# Redesigning a minibinder against a bacterial SDR family oxidoreductase

The target was a bacterial SDR family oxidoreductase.

Target sequence: VLTDKIAVVTGAGSGIGEAIATLLHEEGVKVILAGRNKDKLQNVANQLAQDSVKVVPTDVTKKEEVDELIKIAQQTFGGVDIVINSAGQMLSSKITDYQVDEWDSMIDVNIKGTLYTAQAALPTMLEQS

Starting minibinder sequence: MSRYRRELKRLLRRAQADSHLIVNVHEEGDGIVAELIVPSKDGHPSVSFRGDSEEEVYEAIRFVLRGLNLTPEELDDQ

Predicted starting complex, target first:
């Protein structure tokens, strides 16, 4: 049963993150919308019931911001049951097409962002069960 | 999507009582990958799903999310 569960969605301002956040809301889940672009997050939130959504601008490559994101989810809705990490990106499959900085950014988001959100959320998830 | 259906159902059978889920989505090559993980005290069973588009990956995630609402009998009918 998903009704009244709590989800944190990163990359929620567009694309698949937005689509998943909308689906979760339709299923009765309370949703934290996270991402770097506050205006895009607010546009998504405006389509949802305001008492079941919270916008938290967050750069997932910064551990402190991810810790705060999870704390806000706990304070706002009482926990975290579902985490959707969709902020990741890959600029190209070919290493010769990119500068080192572009590879560094992809690693930061795809690996560090995923690790930070899992580390922050797992203790809460496992304690709640 | 249908080639992963059995594995997604197997994941859901581990998840039914607790309904915790972590989904990691990233682009890989010319496709998109979703790793679906069910955290529990006994371990973290997972399935990786590769789609050619965001829509295919979305549908796999949707299948799992809606499957968390199903009884074991309902899941068997999927």
């Amino acid at each position: 049963v998903l009704t009244d569960k709590i989800a944190v969605v990163t990359g929620a301002g567009s694309g698949i993150g937005e689509a998943i956040a909308t689906l979760l809301h339709e299923e009765g889940v309370k949703v934290i919308l996270a991402g770097r672009n506050k205006d895009k997050l607010q546009n998504v939130a405006n389509q949802l019931a305001q008492d079941s959504v919270k916008v938290v601008p967050t750069d997932v490559t910064k551990k402190e911001e991810v810790d705060e994101l999870i704390k806000i989810a706990q304070q706002t809705f009482g926990g975290v049951d579902i985490v959707i990490n969709s902020a990741g990106q890959m600029l190209s499959s070919k290493i010769t097409d990119y500068q080192v900085d572009e590879w560094d950014s992809m690693i930061d988001v795809n690996i560090k962002g995923t690790l930070y959100t899992a580390q922050a959320a797992l203790p809460t998830m496992l304690e709640q069960s | 999507m249908s080639r992963y259906r059995r594995e997604l159902k197997r994941l859901l059978r581990r998840a039914q009582a607790d309904s915790h889920l972590i989904v990691n989505v990233h682009e890989e090559g010319d496709g998109i990958v979703a790793e679906l993980i069910v955290p529990s005290k006994d371990g973290h069973p997972s399935v990786s799903f590769r789609g050619d588009s965001e829509e295919e990956v979305y549908e796999a995630i949707r299948f799992v999310l809606r499957g968390l609402n199903l009884t074991p009998e309902e899941l068997d009918d999927q």

All structures here were modeled, and the binding outcomes were predicted from them, not measured.

## Trial 1

Leucine in place of Tyr58 and alanine in place of Leu65, both on the binder's second helix, were predicted to be advantageous. Leu58 covered the same helical patch as the tyrosine, the target's Ile16, Ala19, Ile20 and Leu23, an aliphatic surface that plausibly suited leucine well. Ala65 lay against target Leu2, whereas the longer leucine had reached target Leu24.

Elsewhere, binder Leu21 settled against target Ile82 and binder Arg62 formed a salt bridge with target Glu27, while some packing at the target's Thr114, Met90 and Ile16 was lost. Neither change could be credited alone, and both went into the new template.

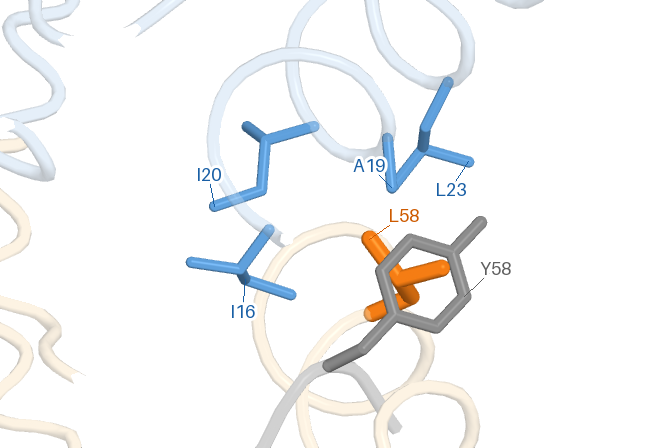
Leucine in place of binder Tyr58, with the old side chain gray, the new one orange, and target Ile16, Ala19, Ile20 and Leu23 blue. These views use one predicted model apiece and draw its polar contacts as dashes; a bond that most other predictions lack is treated as absent in the text.

## Trial 2

Asparagine in place of Asp18, with threonine in place of Ser40, left predicted binding about the same. Both binder positions lay in loops at the rim of the interface. Residue 18 went from grazing target Ser129 to grazing target Leu126, which residue 40 brushed before and after. Conservative changes with so little contact presumably had little to act on. The template was kept.

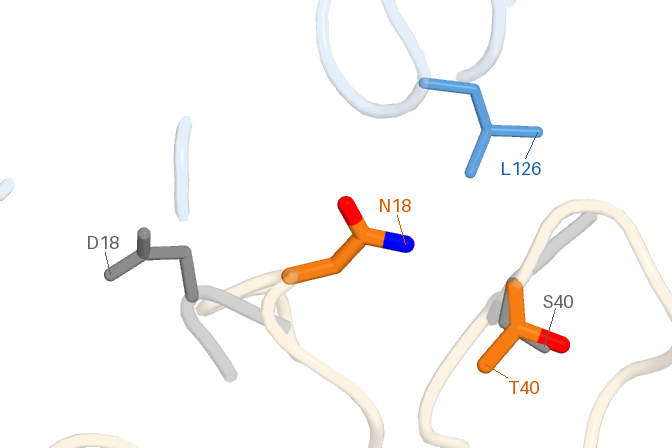
Asparagine in place of binder Asp18 and threonine in place of Ser40, near target Leu126.

## Trial 3

Leucine in place of His20 and glutamine in place of Glu28 were predicted to be tolerated, without gain. From its binder loop, His20 had rested on the target's Asp81 and Met125 and hydrogen-bonded to the Met125 backbone. Leucine gave up that bond but added packing against target Leu122, perhaps an even exchange. Binder residue 28, on the first strand, lost only a marginal contact with target Leu91. Neither change was carried forward.

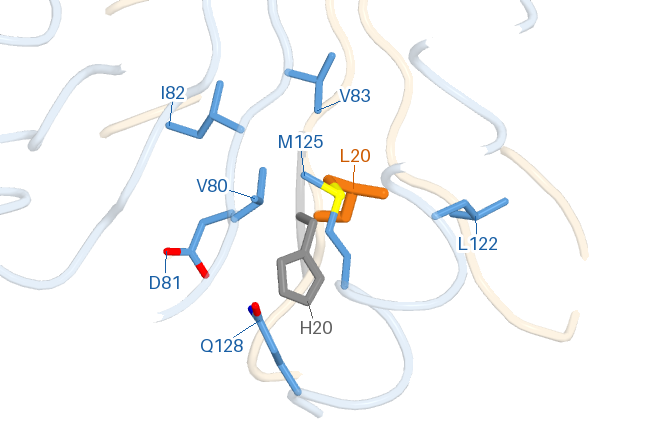
Leucine in place of binder His20, among target residues including Asp81, Leu122 and Met125.

## Trial 4

With threonine in place of Ile61 and leucine in place of Ala65, the design was less likely to bind, by the model. On the binder's second helix, Ile61 had leaned on target Ile20, whereas the smaller, polar threonine found no stable partner. The restored Leu65 reached the target's Leu2, Leu24 and Ile82, but binder Leu21 lost its own hold on Ile82. Either missing hydrophobic cover at 61 or crowding at 65 could have been responsible, and the template stood.

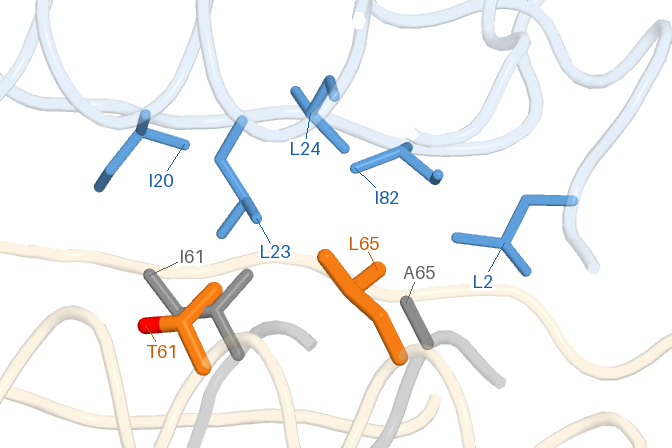
Threonine in place of binder Ile61 and leucine in place of Ala65, with target Leu2, Ile20, Leu23, Leu24 and Ile82.

## Trial 5

Tyrosine in place of both Leu21 and Ile22 was computed to be strongly unfavorable. These residues belonged to the binder's first strand, which paired with a target strand. Tyr21 preserved the backbone hydrogen bonds to target Asp81 and Val83, as well as the contact with Ile82. Tyr22 left the target's Leu122 and Met125 for Val83, Asn85, Thr117 and Ala118, and bonded to the Ala118 backbone. The new contacts notwithstanding, one or both rings probably fitted this seam poorly. Both changes were dropped.

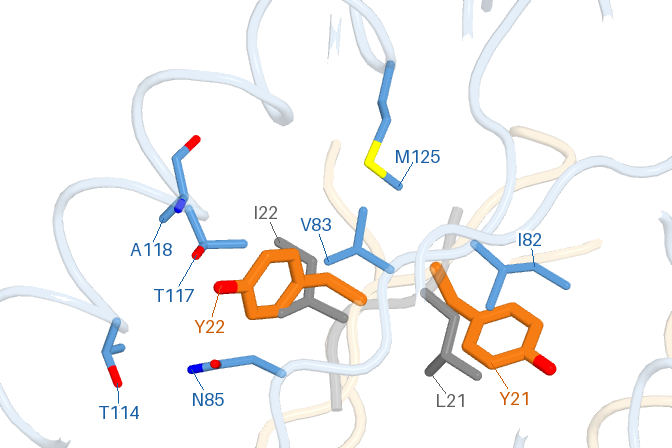
Tyrosines in place of binder Leu21 and Ile22, with target residues including Ile82, Val83, Asn85, Ala118 and Met125.

## Trial 6

Arginine in place of Asn24 and phenylalanine in place of Asn69 made no appreciable difference to the prediction. On the binder strand, residue 24 traded a hydrogen bond with target Asn85 for packing against Thr114. On the second helix, Asn69 had only skimmed target Lys5, while the phenyl ring lay against the target's Leu2, Lys5 and Ile82. The added packing may have offset the lost bond, or neither may have mattered much. The template remained.

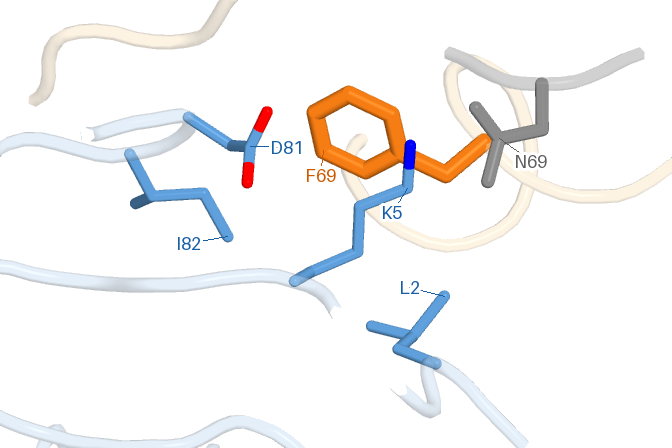
Phenylalanine in place of binder Asn69, beside target Leu2, Lys5, Asp81 and Ile82.

## Trial 7

The model treated glutamate in place of His20 and tyrosine in place of binder Glu27 as neutral. Glu20 still touched the target's Asp81 and Met125, but it lost the histidine's hydrogen bond and brought a negative charge close to the aspartate. Tyr27 moved from the fringe of target Gln89, Met90 and Leu91 to pack against target Ile16 and bond to its backbone. A penalty and a gain may have cancelled, and neither change was adopted.

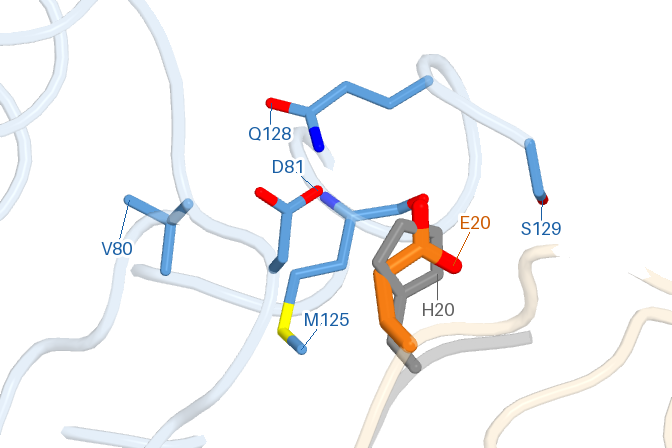
Glutamate in place of binder His20, near target Asp81, Met125 and Gln128.

## Trial 8

Leucine in place of Ile61 together with lysine in place of Arg62 was predicted to be damaging. Leu61 still met target Ile20. Lys62 kept target Leu23 but lost the arginine's packing and salt bridge with target Glu27, and binder His20 slipped off target Asp81. The cost might have come from altered branching at 61 or thinner packing at 62, but the contacts did not settle which. The template was unchanged.

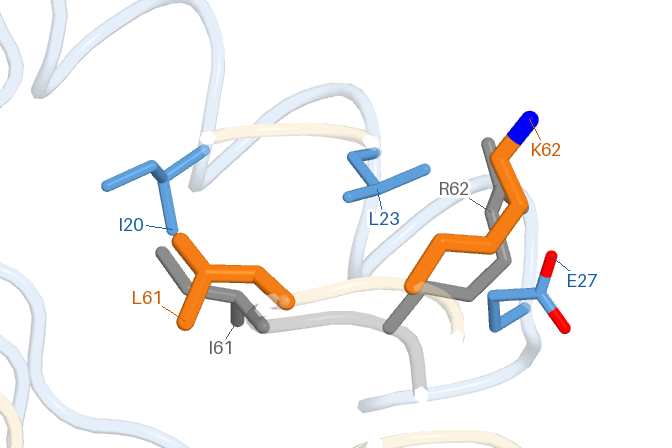
Leucine in place of binder Ile61 and lysine in place of Arg62, facing target Ile20, Leu23 and Glu27.

## Trial 9

Asparagine in place of Leu21 and phenylalanine in place of binder Glu27 made binding far less likely, by the model. Asn21 maintained the backbone pairing with target Asp81 and Val83, but no longer covered Ile82. Phe27 gained packing against target Met90. Since position 27 had already accepted an aromatic ring, the likelier culprit was a polar amide beside the hydrophobic target strand, although the trial did not isolate it. The pair was discarded.

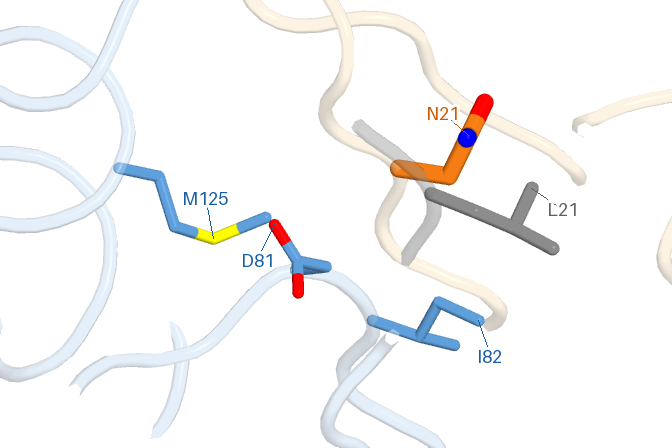
Asparagine in place of binder Leu21, with target Asp81, Ile82 and Met125.

## Trial 10

Arginine in place of Ile22 and phenylalanine in place of Arg66 were predicted to be severely damaging. In the template, Ile22 sat against the target's Leu122 and Met125, and Arg66 made a salt bridge with target Glu27. The variant could not be placed reliably on the target, so its contacts were unknown. A charge forced into the hydrophobic site at 22 was a plausible cause, though only an inference. The template was retained.

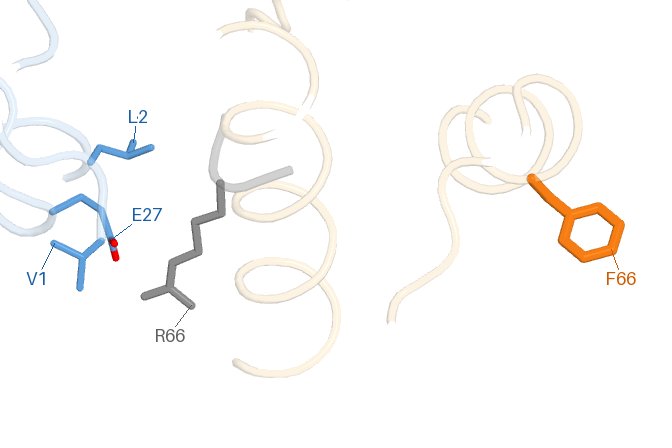
Phenylalanine in place of binder Arg66, with the variant laid onto the template's pose near target Val1, Leu2 and Glu27.

## Trial 11

Predicted binding held steady with asparagine in place of Glu28 and leucine in place of Arg62. Binder residue 28 again lost only its faint touch on target Leu91. Leu62 could form no salt bridge, yet it packed against both Leu23 and Glu27 of the target, as arginine had. This suggested that covering that surface mattered more than carrying a charge, and that the missing bridge alone was a weak explanation for trial 8. The template stayed as it was.

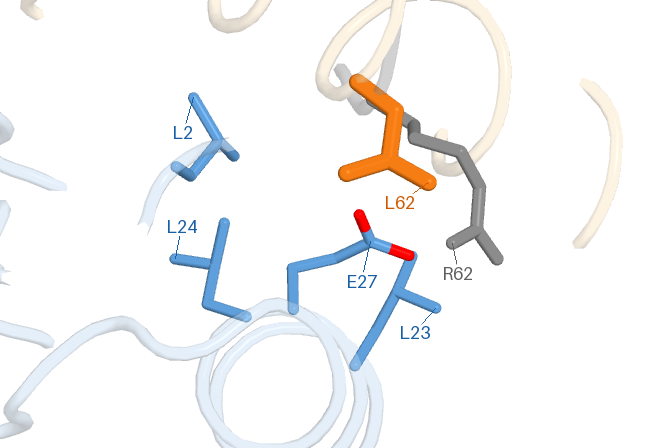
Leucine in place of binder Arg62, with target Leu2, Leu23, Leu24 and Glu27.

## Trial 12

Tyrosine in place of both Asn24 and Ala65 was computed to be unfavorable. Tyr24 replaced the hydrogen bond to target Asn85 with packing against Asn85 and Thr114 and a bond to the Thr114 backbone. Tyr65 spread over the target's Val1, Leu2, Lys5 and Ile82 and bonded to the Asp81 backbone.

However, binder Leu58 came away from target Ala19 and Ile20, and binder Leu21 lost target Ile82, as it had in trial 4. Bulk at 65 may therefore have disturbed better packing nearby, though each enlargement came with another change. Neither tyrosine was kept.

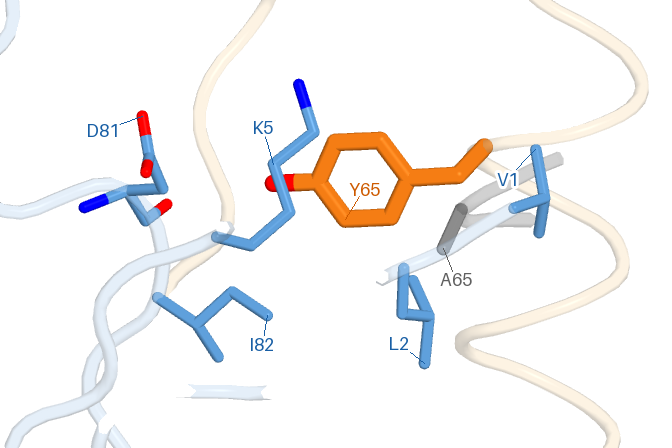
Tyrosine in place of binder Ala65, with the old binder laid onto the new pose beside target Val1, Leu2, Lys5, Asp81 and Ile82.

## Trial 13

Tyrosine in place of His20 and lysine in place of Arg66 were predicted to be tolerated. The tyrosine retained the hydrogen bond to the backbone of target Met125, added another to that of Ser129, and exchanged packing on target Asp81 for Gln128. Lys66 preserved the salt bridge with target Glu27 and also touched target Leu2. Each seemed to do much the same job as its predecessor, and the template was left alone.

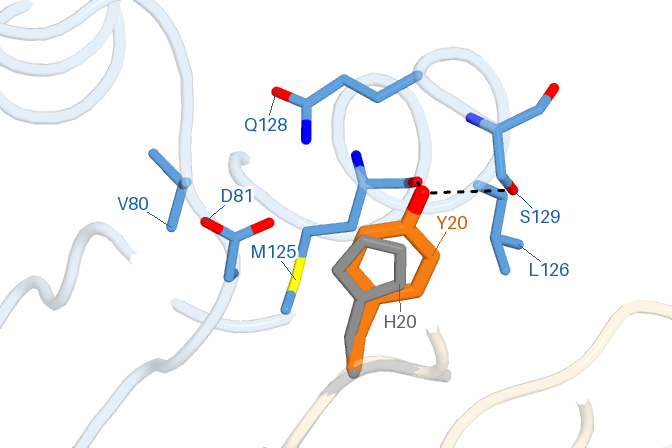
Tyrosine in place of binder His20, near target Asp81, Met125, Gln128 and Ser129.

## Trial 14

With arginine in place of His20 and aspartate in place of Glu28, the design was about as likely to bind as the template, by the model. Arg20 formed a salt bridge with target Asp81 and packed against Met125 and Gln128. It also lost the histidine's hydrogen bond and approached the positive charge of target Lys5, which may have used up any benefit. Binder Asp28 merely skirted target Met90. Neither change went forward.

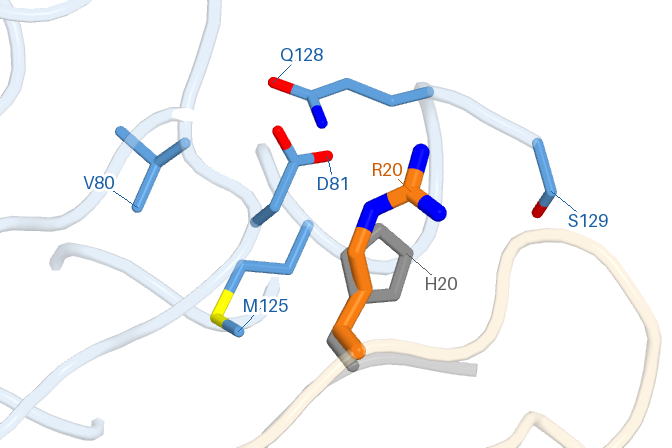
Arginine in place of binder His20, beside target Asp81, Met125 and Gln128.

## Trial 15

Valine in place of His20 and serine in place of Arg66 were computed to be neutral. The short valine made only glancing contacts around target Asp81, and Ser66 swapped the salt bridge with target Glu27 for a bond to the backbone of target Val1. The binder shifted as a whole: its Ile22 moved from target Leu122 and Met125 to Ala118, its Leu21 left target Ile82, and its Leu58 gained target Leu24. This repacking perhaps compensated for the losses, but the template was not replaced.

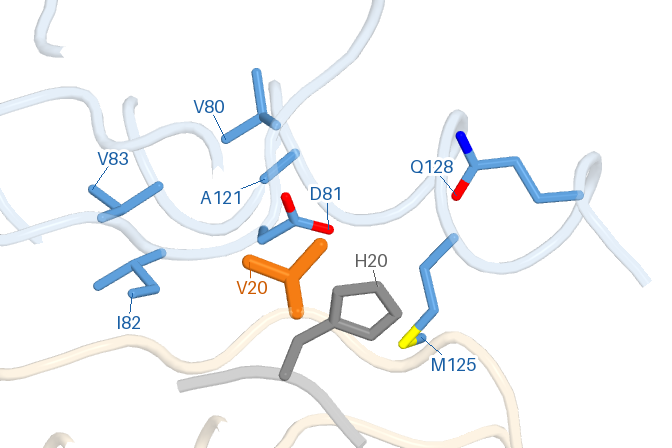
Valine in place of binder His20, with target residues including Val80, Asp81, Ile82, Val83 and Ala121.

## Trial 16

Isoleucine in place of Val25 and aspartate in place of binder Glu27 left the prediction essentially level. Ile25 kept the backbone bond to target Asn85 and the contact with Ser86, while its side chain switched from target Ile16 to Ile20, apparently an equivalent hydrophobic partner. Binder Asp27 stayed at the margin, near target Met90. The template carried on without either change.

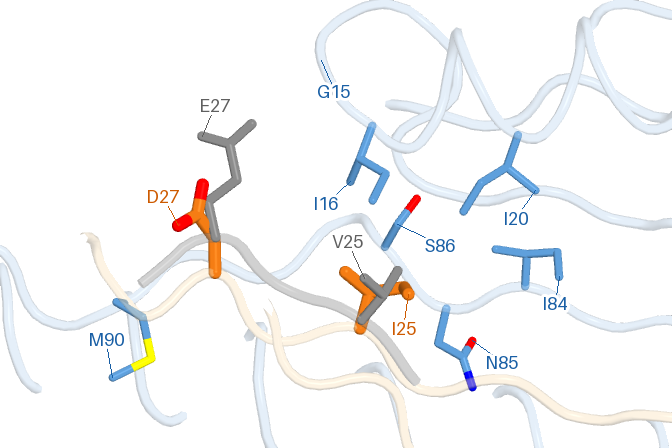
Isoleucine in place of binder Val25 and aspartate in place of binder Glu27, near target Ile16, Ile20, Asn85, Ser86 and Met90.

## Trial 17

Methionine in place of Ile32 and arginine in place of Leu58 were predicted to be damaging. Met32, on the binder's second strand, touched target Ile16 just as isoleucine had. Arg58 held only target Ala19, giving up Ile16, Ile20 and Leu23. The contacts thus pointed to position 58, where a charged group was probably a poor match for the aliphatic patch. Both changes were set aside.

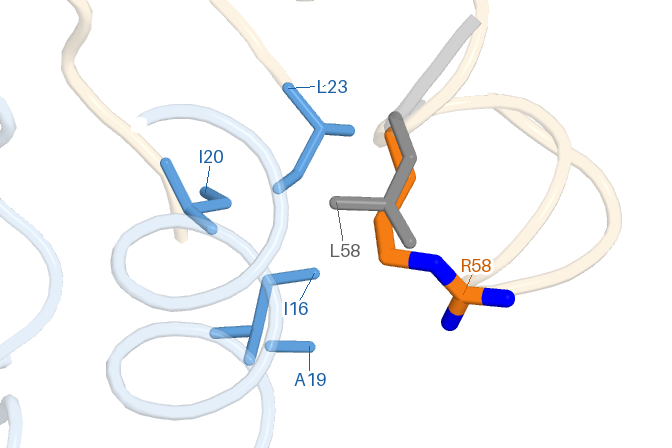
Arginine in place of binder Leu58, with target Ile16, Ala19, Ile20 and Leu23.

## Trial 18

Lysine in place of His20 and methionine in place of Arg62 were computed to be favorable. Lys20 lost the histidine's hydrogen bond but formed a salt bridge with target Asp81 and packed against Met125 and Gln128, without the close approach to target Lys5 seen for arginine. Met62 surrendered its predecessor's salt bridge, kept the packing on target Leu23 and Glu27, and extended to Leu24.

Arginine at 20 and leucine at 62 had each appeared in neutral trials, so better charge placement, the added hydrophobic reach, or both may have made the difference. The pair was carried forward.

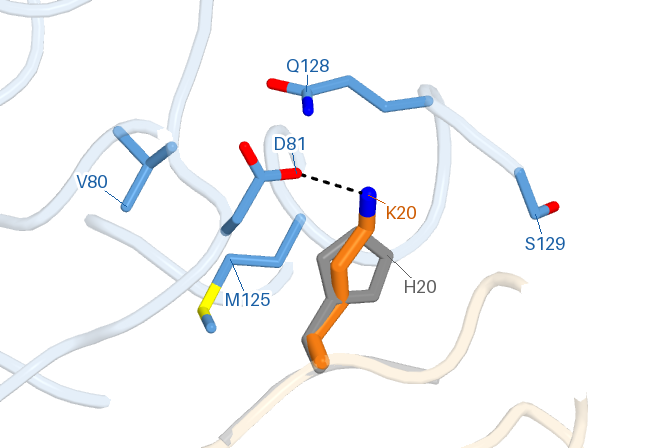
Lysine in place of binder His20, near target Asp81, Met125 and Gln128.

## The final design and what the target favors

The best design came from trial 18 and carried Lys20, Leu58, Met62 and Ala65. By the model, it was far more likely to bind than the starting design, and its interface was predicted with confidence.

Final sequence: MSRYRRELKRLLRRAQADSKLIVNVHEEGDGIVAELIVPSKDGHPSVSFRGDSEEEVLEAIMFVARGLNLTPEELDDQ

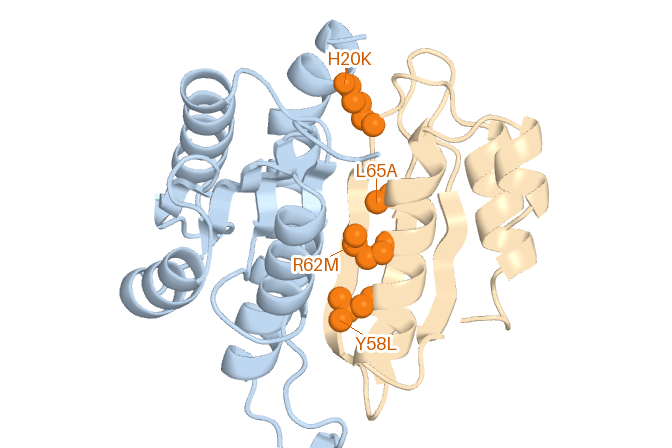
The whole final complex, with the target pale blue, the binder pale orange, and side chains that differ from the start as orange spheres.

The predictions favored a binder strand, residues 21 to 25, paired through its backbone with the target's Asp81, Val83 and Asn85. They preferred aliphatic side chains at binder positions 21 and 22, with Ile22 against target Leu122 and Met125, and accepted valine or isoleucine at 25. The largest predicted losses all involved an aromatic, polar or charged replacement at 21 or 22, even where the backbone bonds survived.

On the binder's second helix, the predictions favored nonpolar cover for the target's Ile16, Ala19, Ile20, Leu23 and Leu24: leucine at 58, isoleucine at 61 and methionine at 62, with a small alanine at 65. Designs with a charge at 58, a substitute for Ile61 or more bulk at 65 fared worse, although always in paired changes.

At the rim, binder position 20 accepted many side chains, with lysine facing target Asp81 in the best design, and the salt bridge from binder 66 appeared dispensable. Varying binder positions 18, 27, 28 and 40 brought no predicted gain. Overall, the predictions favored preserving the aliphatic fit of strand and helix over adding contacts with larger side chains.